# Mutating a minibinder against a DUF2383 domain-containing protein

The target was a DUF2383 domain-containing protein from Rhodanobacteraceae.

Target sequence: MALATQPLYNALIRRSIDLQRLCQLAAQQVVEPGLRVVLLENAAALELFVLDLQMELSARGGRPATTGRWRGPLQRRLASWWARGMPLKDTQWIRLLSRREAVLVRHFEEAMALAPIDTAQCLRRLASRLQAIHLDMGMLAGVPH

Starting binder: MTAEERQRIVFDFLDANEPGSAYVRRFAREVLGFTLAEFDAMSEDEFEDLDFLVRDALEQDRQ

Folding the sequences together gives this model.
Amino acid sequence: MALATQPLYNALIRRSIDLQRLCQLAAQQVVEPGLRVVLLENAAALELFVLDLQMELSARGGRPATTGRWRGPLQRRLASWWARGMPLKDTQWIRLLSRREAVLVRHFEEAMALAPIDTAQCLRRLASRLQAIHLDMGMLAGVPH
Amino acid sequence: MTAEERQRIVFDFLDANEPGSAYVRRFAREVLGFTLAEFDAMSEDEFEDLDFLVRDALEQDRQ
């Protein structure tokens, strides 16, 4: 038996919530309209992804986290008008998101290695959805602005 | 921020010869205006994102 299903899921849930919020923030800040649409679609996909993670933990009798790990200072700076004095370029937003996605994928892999077989299979299915988003973001990160 | 201002900031950081994490904190404080209270409130994940953003910005300006 894995040590604790709830902490394992909640670590993933909280980081997924942060990624979804970051993706929404990036969508609000990027200049190119086509990129904004893609980021909004990815943020919506991540919202459903978070919900599915939460539902899997609930089905196992756990209490899912509803807040992420961000405390707010960086988010407020990224969202505030001071960023317009040193704004991130669209490509920098994409690279930040791609990095956070890669980190989250690694956390899923670590969780699958620690989880019992049925939980690991569930996490693998969810991780495949995340990897699809990450592949798309990685392709965008290579595009010059 | 203008390209000239950004490049000068990059040169100042290169001249500072400080450890990497101290560099990020100093840049955030002096250039981005972060306060000590904000650093104390910042999660590890938030600081890792800030570290990435500062390093990415410096790398882009060098090129």
């Amino acid at each position: 038996m894995a040590l604790a299903t709830q902490p394992l899921y909640n670590a993933l849930i909280r980081r997924s919530i942060d990624l979804q919020r970051l993706c929404q923030l990036a969508a609000q800040q990027v200049v190119e309209p086509g990129l904004r649409v893609v980021l909004l679609e990815n943020a919506a996909a991540l919202e459903l992804f978070v919900l599915d993670l939460q539902m899997e933990l609930s089905a196992r009798g756990g209490r899912p986290a509803t807040t992420g790990r961000w405390r707010g200072p960086l988010q407020r700076r990224l969202a505030s008008w001071w960023a317009r004095g040193m704004p991130l370029k669209d490509t920098q937003w994409i690279r930040l998101l791609s990095r956070r996605e890669a980190v989250l994928v690694r956390h899923f892999e670590e969780a699958m290695a620690l989880a019992p077989i049925d939980t690991a299979q569930c996490l693998r299915r969810l991780a495949s959805r995340l990897q699809a988003i990450h592949l798309d973001m990685g392709m965008l990160a290579g595009v010059p602005h | 921020m203008t390209a000239e201002e950004r490049q000068r900031i990059v040169f100042d950081f290169l001249d500072a010869n400080e450890p990497g994490s101290a560099y990020v904190r100093r840049f955030a404080r002096e250039v981005l205006g972060f306060t000590l209270a904000e650093f104390d409130a910042m999660s590890e994940d938030e600081f890792e994102d800030l570290d990435f953003l500062v390093r990415d910005a410096l790398e882009q300006d060098r090129q």

All structures were computer models, and their effects on binding were predicted rather than measured.

1. The first variant combined E46D and Q60E in the binder's fourth helix. E46 had packed against target W70, R71 and L74 and hydrogen-bonded to the backbone of R71, G72 and L74, while Q60 grazed target R95. Predicted binding worsened, so the starting binder remained the working design. The variant could not be placed reliably on the target. Aspartate keeps the charge but is one carbon shorter, and may have fallen short of that backbone.

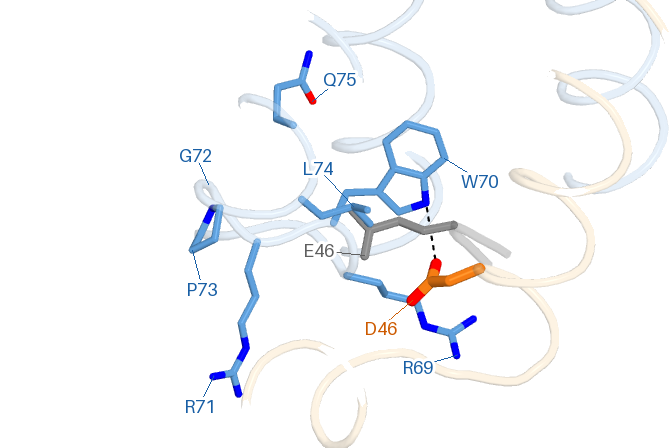
E46D beside target residues R69 to Q75, with the old side chain in gray, the new one in orange and the target's residues in blue. Only one of the repeated predictions is pictured each time, with dashes for its possible hydrogen bonds; the discussion ignores those that don't recur across predictions.

2. Next came E38L and E48R. E38, in the third helix, had rested on target P73 and formed a salt bridge with R77; E48 only brushed target R99. When both entered the working design, computed binding declined, and they were dropped. No dependable bound structure emerged. Leucine cannot form a salt bridge, and both mutations removed negative charge facing arginines, which probably contributed.

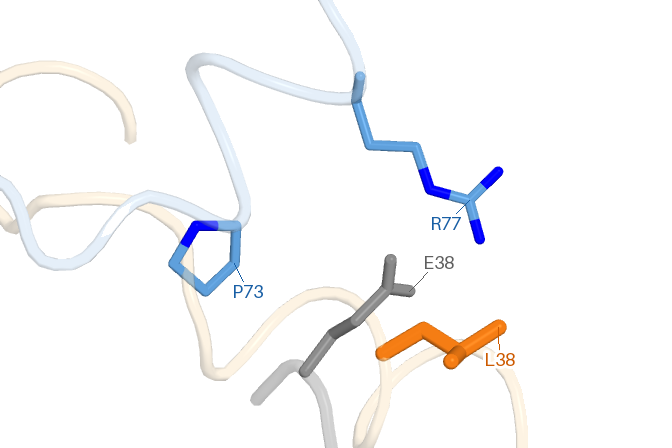
E38L with target P73 and R77, overlaid on the earlier pose.

3. R6K changed a first-helix residue that scarcely reached target M86, and E46R replaced the glutamate bonded to the target backbone around G72. The pair was expected to weaken binding and was discarded. Its placement was uncertain. Backbone NH groups need a hydrogen-bond acceptor, which glutamate supplies and arginine does not, so E46R was the likelier cause.

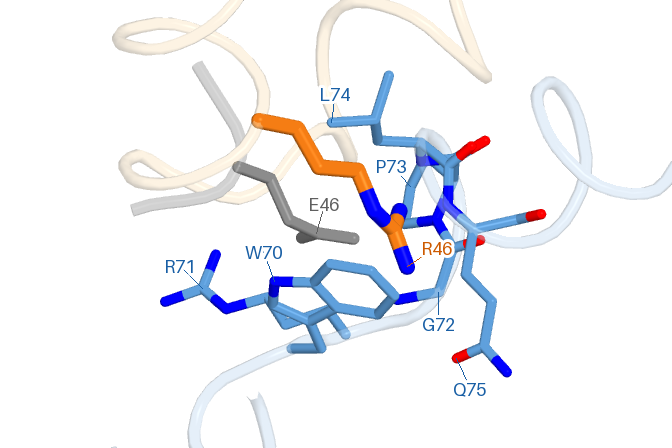
E46R with target residues W70 to Q75, overlaid on the earlier pose.

4. This variant carried S43Y and D45W. The loop residue S43 had hydrogen-bonded to the backbone of target R69 and touched R71. D45 had formed salt bridges with target R15 and R69, though it lay near the like-charged D18. Modelled association was disfavored relative to the working design, which stood. The complex was poorly defined, perhaps because bulky rings fitted badly where small polar groups had been.

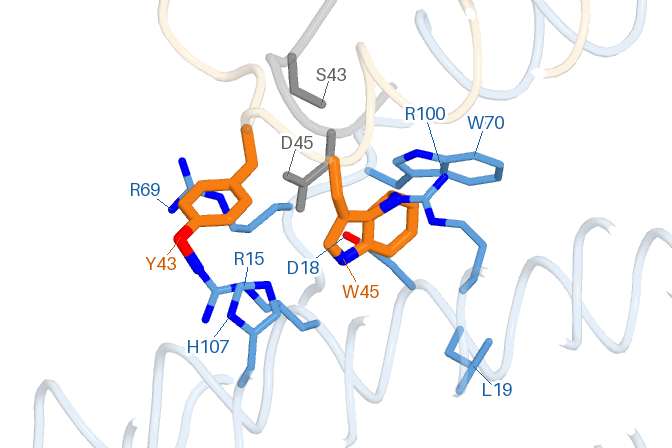
D45W and S43Y, with target residues including R15, D18 and R69.

5. A41G and D56V followed. A41 had lain just within reach of target R71 and P73, while D56 hydrogen-bonded to target Q92 and paired with R95. The mutations made a poorer predicted binder and were set aside. The model gave no trustworthy arrangement. Valine cannot make those polar contacts, and both new residues tend to destabilize helices.

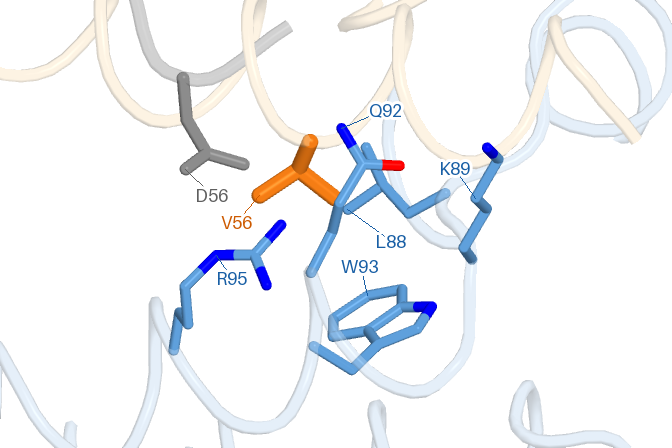
D56V with target residues including Q92 and R95, overlaid on the earlier pose.

6. A41I enlarged the same alanine near target P73, and L50E put a charge in place of a leucine lying against target L74. Predicted binding worsened, and neither was kept. The binding geometry was unresolved. Burying a carboxylate against leucine is usually costly, although crowding by isoleucine could also have mattered.

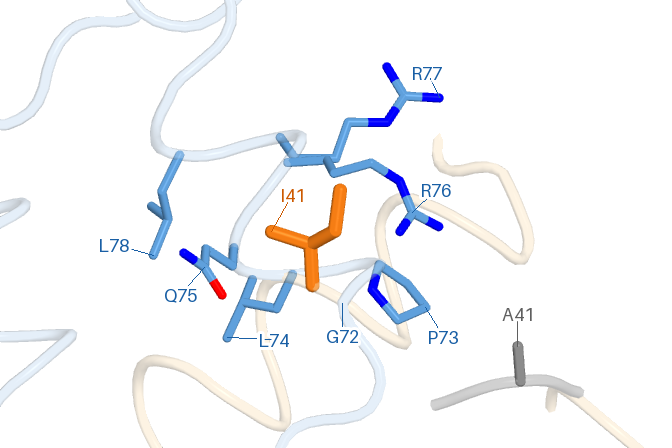
A41I with target residues G72 to L78, overlaid on the earlier pose.

7. D45W returned, now with L53Q. D45 had paired with target R15 and R69, and L53 had nestled against target L88 and L96. With these mutations, computed binding declined, leaving the working design unchanged. Again there was no reliable complex. Glutamine is a poor match for a leucine patch, but D45W had also appeared in a weaker variant, so neither could be singled out.

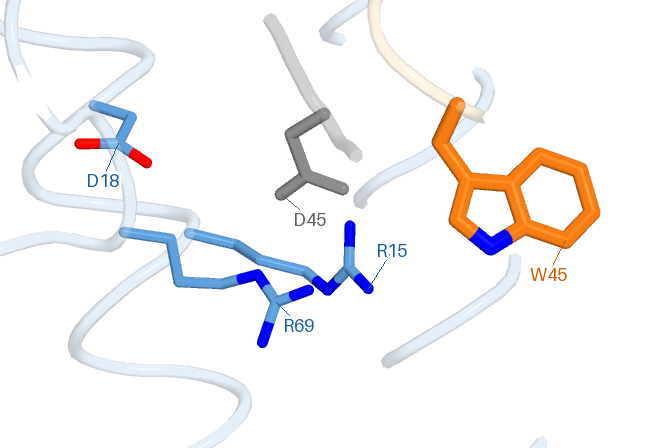
D45W with target R15, D18 and R69, overlaid on the earlier pose.

8. The next mutations were G20L and L32S. G20, in a loop, had no consistent target contact. L32, in the second helix, had packed against target W82 and M86 and made a backbone hydrogen bond to R77. The pair was expected to make binding much tighter, and this variant became the working design. Neither new residue touched the target steadily. Instead, binder Y23 gained packing on target M86 and K89 and a hydrogen bond to the P87 backbone. Binder E38 lost its packing on P73, D49 its packing on L74, and D56 its hydrogen bond to Q92. The mutations may have reseated the second helix, though their separate contributions were unknown.

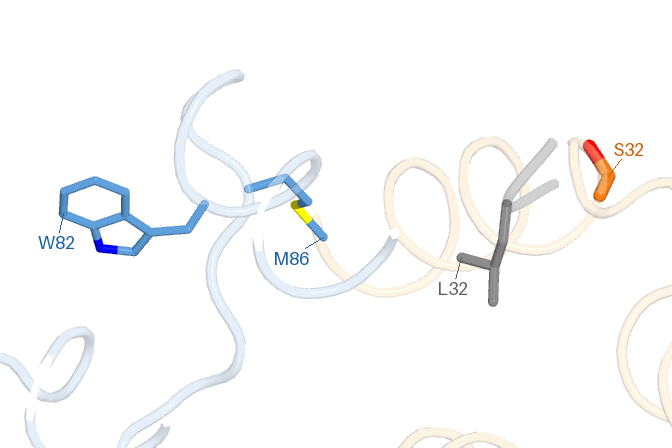
L32S with target W82 and M86.

9. Y23V and Q60D were made on this new background. Y23 had packed against target M86, K89 and Q92, hydrogen-bonding to Q92 and the P87 backbone; Q60 leaned on target R95. Modelled association was strongly disfavored, and the variant was dropped. V23 had no lasting contact, and binder R26 lost its packing on M86. D60 formed salt bridges with target K89 and R95, but these apparently could not replace the tyrosine's ring and hydroxyl.

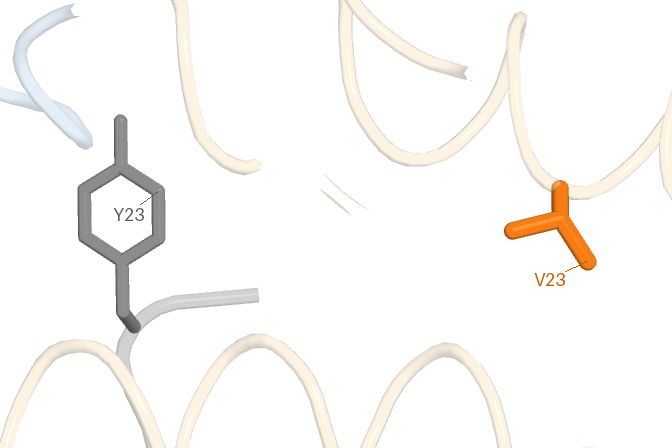
Y23V, with the old binder laid onto the new pose and no target residue close enough to draw.

10. V31I lengthened a side chain resting on target W81, and E38K reversed the charge paired with target R77. Together they made a far poorer predicted binder and were not retained. No convincing pose was found. Lysine would be expected to repel R77, and, as with E38L, the salt bridge was no longer possible.

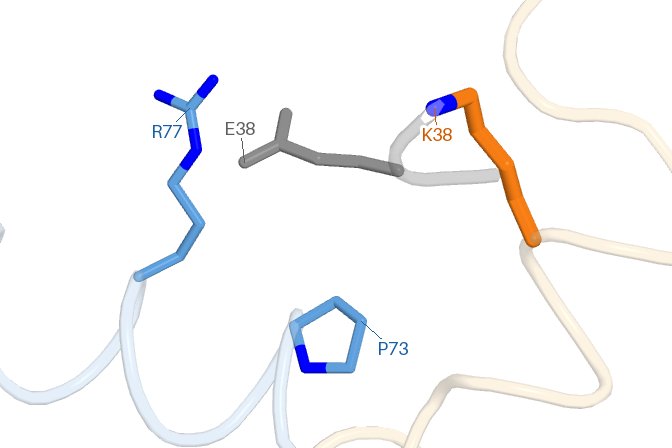
E38K with target P73 and R77, overlaid on the earlier pose.

11. V31P and G33A both altered the end of the second helix, where V31 had touched target W81 and the G33 backbone had hydrogen-bonded to target R77. Predicted binding worsened sharply, and the working design stood. A33 kept the hydrogen bond, and binder F34 gained packing on target L74. However, P31 and binder E30 lost their hold on W81, and S43 lost its bond to the target R69 backbone. Proline may have distorted the helix facing the tryptophan.

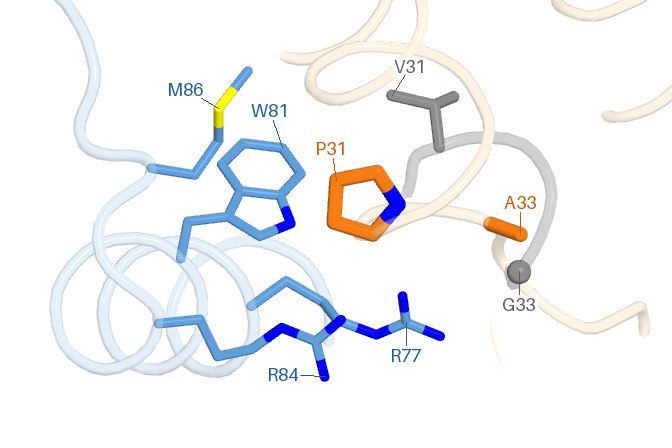
V31P and G33A with target R77, W81, R84 and M86, the old binder laid onto the new pose.

12. M42K and F52M came next. The loop residue M42 had sat against target P73, and F52 had spread across target R95, L96 and R99. Once they were introduced, computed binding declined steeply, so both were discarded. The docking was unreliable. Methionine lacks a flat face to lay along arginine side chains, and lysine added positive charge near an already positive surface; either could have been responsible.

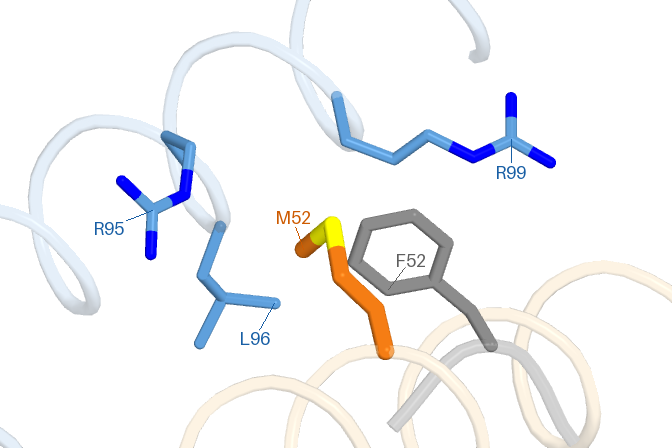
F52M with target R95, L96 and R99.

13. This variant paired A41Y with D49E. A41 had only skimmed target R71 and P73, whereas D49 packed against target L96 and R100 and formed salt bridges with R99 and R100. Binding was expected to be much weaker, and the pair was dropped. No well-defined complex resulted. Charge was conserved, so the longer glutamate or the bulky tyrosine may simply have fitted poorly.

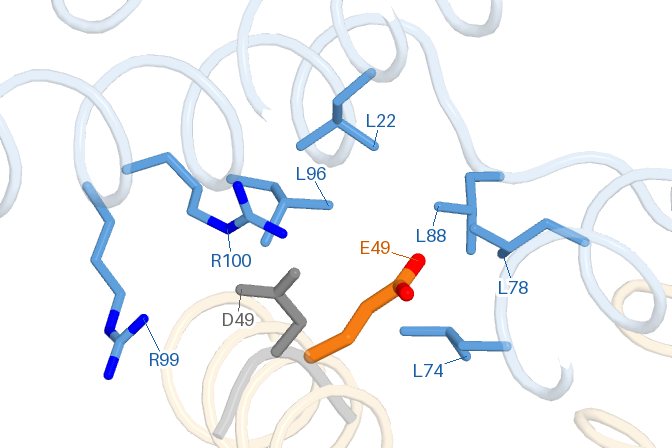
D49E with target residues including L96, R99 and R100, overlaid on the earlier pose.

14. G33L replaced the glycine whose backbone bonded to target R77, and L53F enlarged the leucine against target L88 and L96. Modelled association was heavily disfavored, and neither was carried forward. The binder's position was uncertain. Glycine at a helix end often adopts angles that other residues tolerate poorly. Position 53 may also have required leucine's shape as well as its nonpolar character.

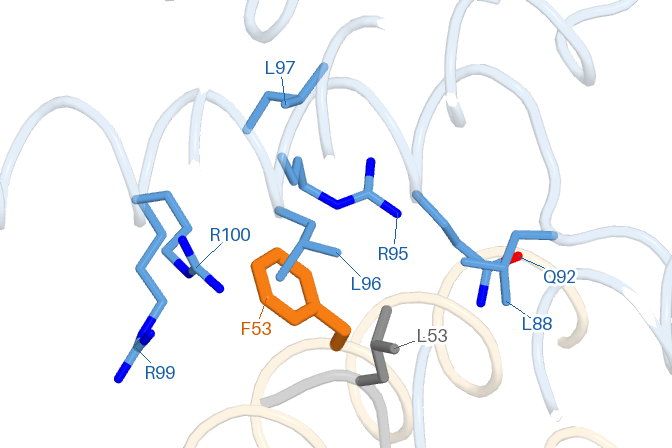
L53F with target residues including L88 and L96, overlaid on the earlier pose.

15. E30W and E46V each removed a glutamate. E30 had packed on target W81 and paired with R84. E46 had lain against target W70, G72 and L74, bonding to the backbone of R71, G72 and L74. The result was a much poorer predicted binder, which was set aside. It had no credible bound arrangement. All the replacements at 46 suggested a need for both reach and a hydrogen-bond acceptor, although none was tested alone.

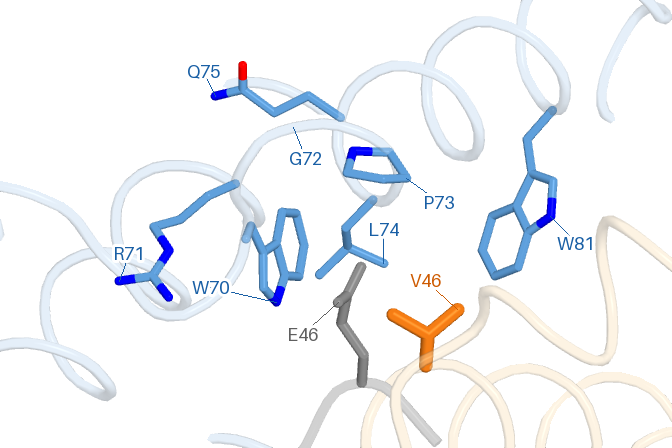
E46V with target residues W70 to Q75 and W81.

16. Y23H and M42R changed the tyrosine spanning target M86, P87, K89 and Q92 and the methionine on target P73. Predicted binding worsened greatly, and the working design was kept. The model could not settle the complex. Histidine, like valine, may have lacked tyrosine's reach, while arginine, like lysine, brought a positive charge to position 42.

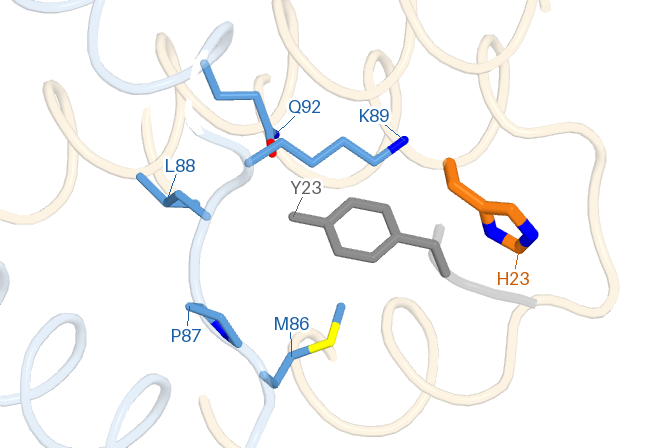
Y23H with target M86 to K89 and Q92, overlaid on the earlier pose.

17. R26Q and L50I followed. Binder R26 had hydrogen-bonded to the backbone of target R84 and packed on M86, and L50 had touched target L74. With both introduced, computed binding declined, and they were not kept. Q26 still met M86 but lacked the hydrogen bond, and I50 still met L74. Binder D49 regained contact with target L74, while E46 lost its packing on G72. The missing bond or the altered packing could have explained the decline.

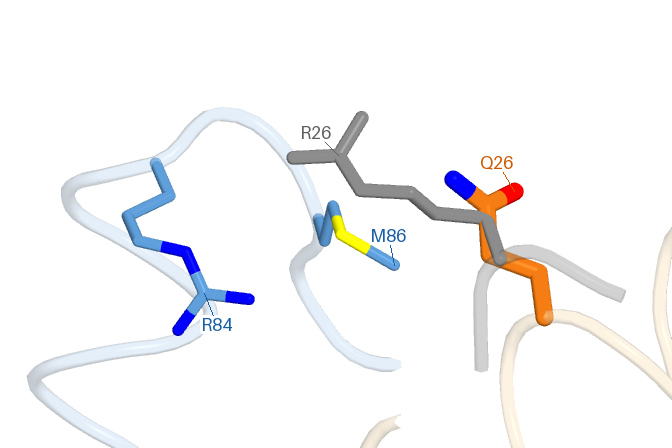
R26Q with target R84 and M86.

18. S43L removed a serine bonded to the backbone of target R69, and D49N neutralized the aspartate paired with target R99 and R100. These were expected to make binding far weaker and were discarded. No pose could be trusted. Asparagine is about the size of aspartate but cannot form salt bridges, so lost charge was a plausible cause, alongside the lost serine hydroxyl.

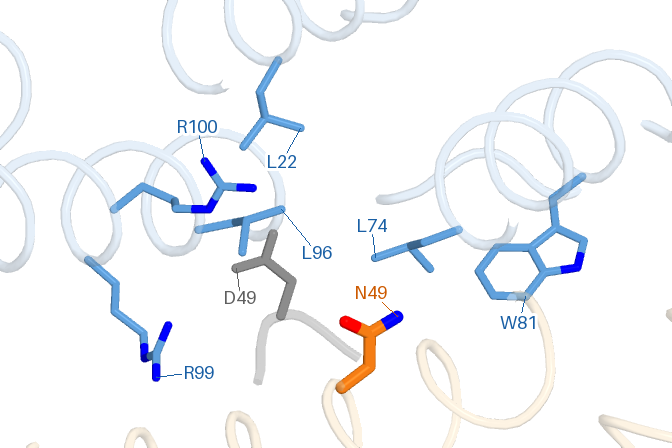
D49N with target residues including R99 and R100, overlaid on the earlier pose.

19. L58I and E59R changed fourth-helix residues that had no regular contact with the target. Modelled association was strongly favored over the working design, and both were adopted. Neither new side chain engaged the target consistently. Binder F34 gained packing on target L74, and D45 lost its salt bridge with target R69. These contacts did not explain the gain, since the same F34 contact had appeared in the much weaker variant 11.

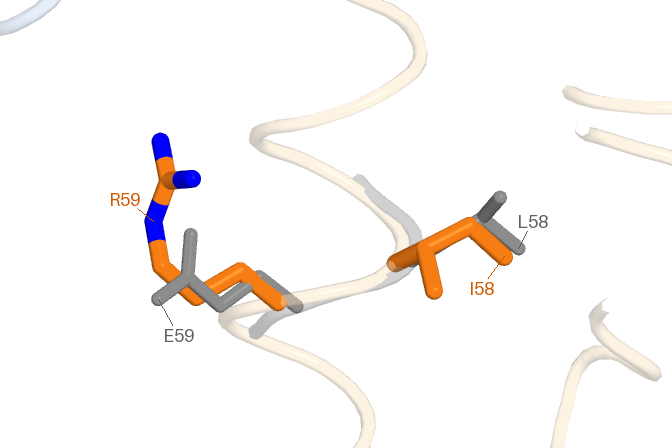
L58I and E59R, with no target residue close enough to draw.

The best design was variant 19, carrying G20L, L32S, L58I and E59R. It had a confidently modelled interface and was predicted to bind far better than the starting binder.

Final binder: MTAEERQRIVFDFLDANEPLSAYVRRFAREVSGFTLAEFDAMSEDEFEDLDFLVRDAIRQDRQ

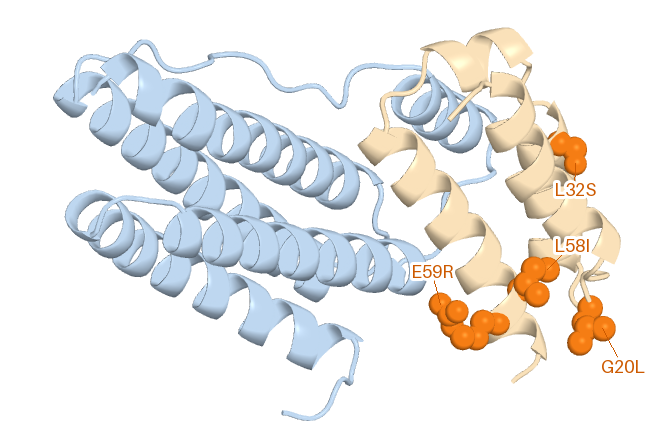
The final complex, with the target in pale blue, the binder in pale orange and side chains that differ from the start as orange spheres.

Because mutations came in pairs, the preferences at single positions remained inferences. The predictions favored acidic binder residues facing this arginine-rich target: E30 at R84, E38 at R77, D45 at R15, D49 at R99 and R100, and D56 at R95. They also favored a full-length glutamate at 46, bonding to the target backbone at G72 and L74.

Nonpolar and aromatic side chains carried much of the rest. Binder Y23 spanned target M86 to Q92, supported by R26 on M86. Binder F27, V31 and F34 gathered around target W81, A41 and M42 met P73, L50 met L74, L53 met L88 and L96, and F52 lay across R95, L96 and R99. Glycine was favored at 33, at the end of the second helix.

The predictions argued against removing, reversing or resizing the interface acids, shrinking Y23, putting proline at 31 or positive charge at 42, and placing polar groups against the target's leucines. Both large gains came from mutations whose new side chains made no steady target contact, so the predictions favored preserving the contact residues while varying the positions around them.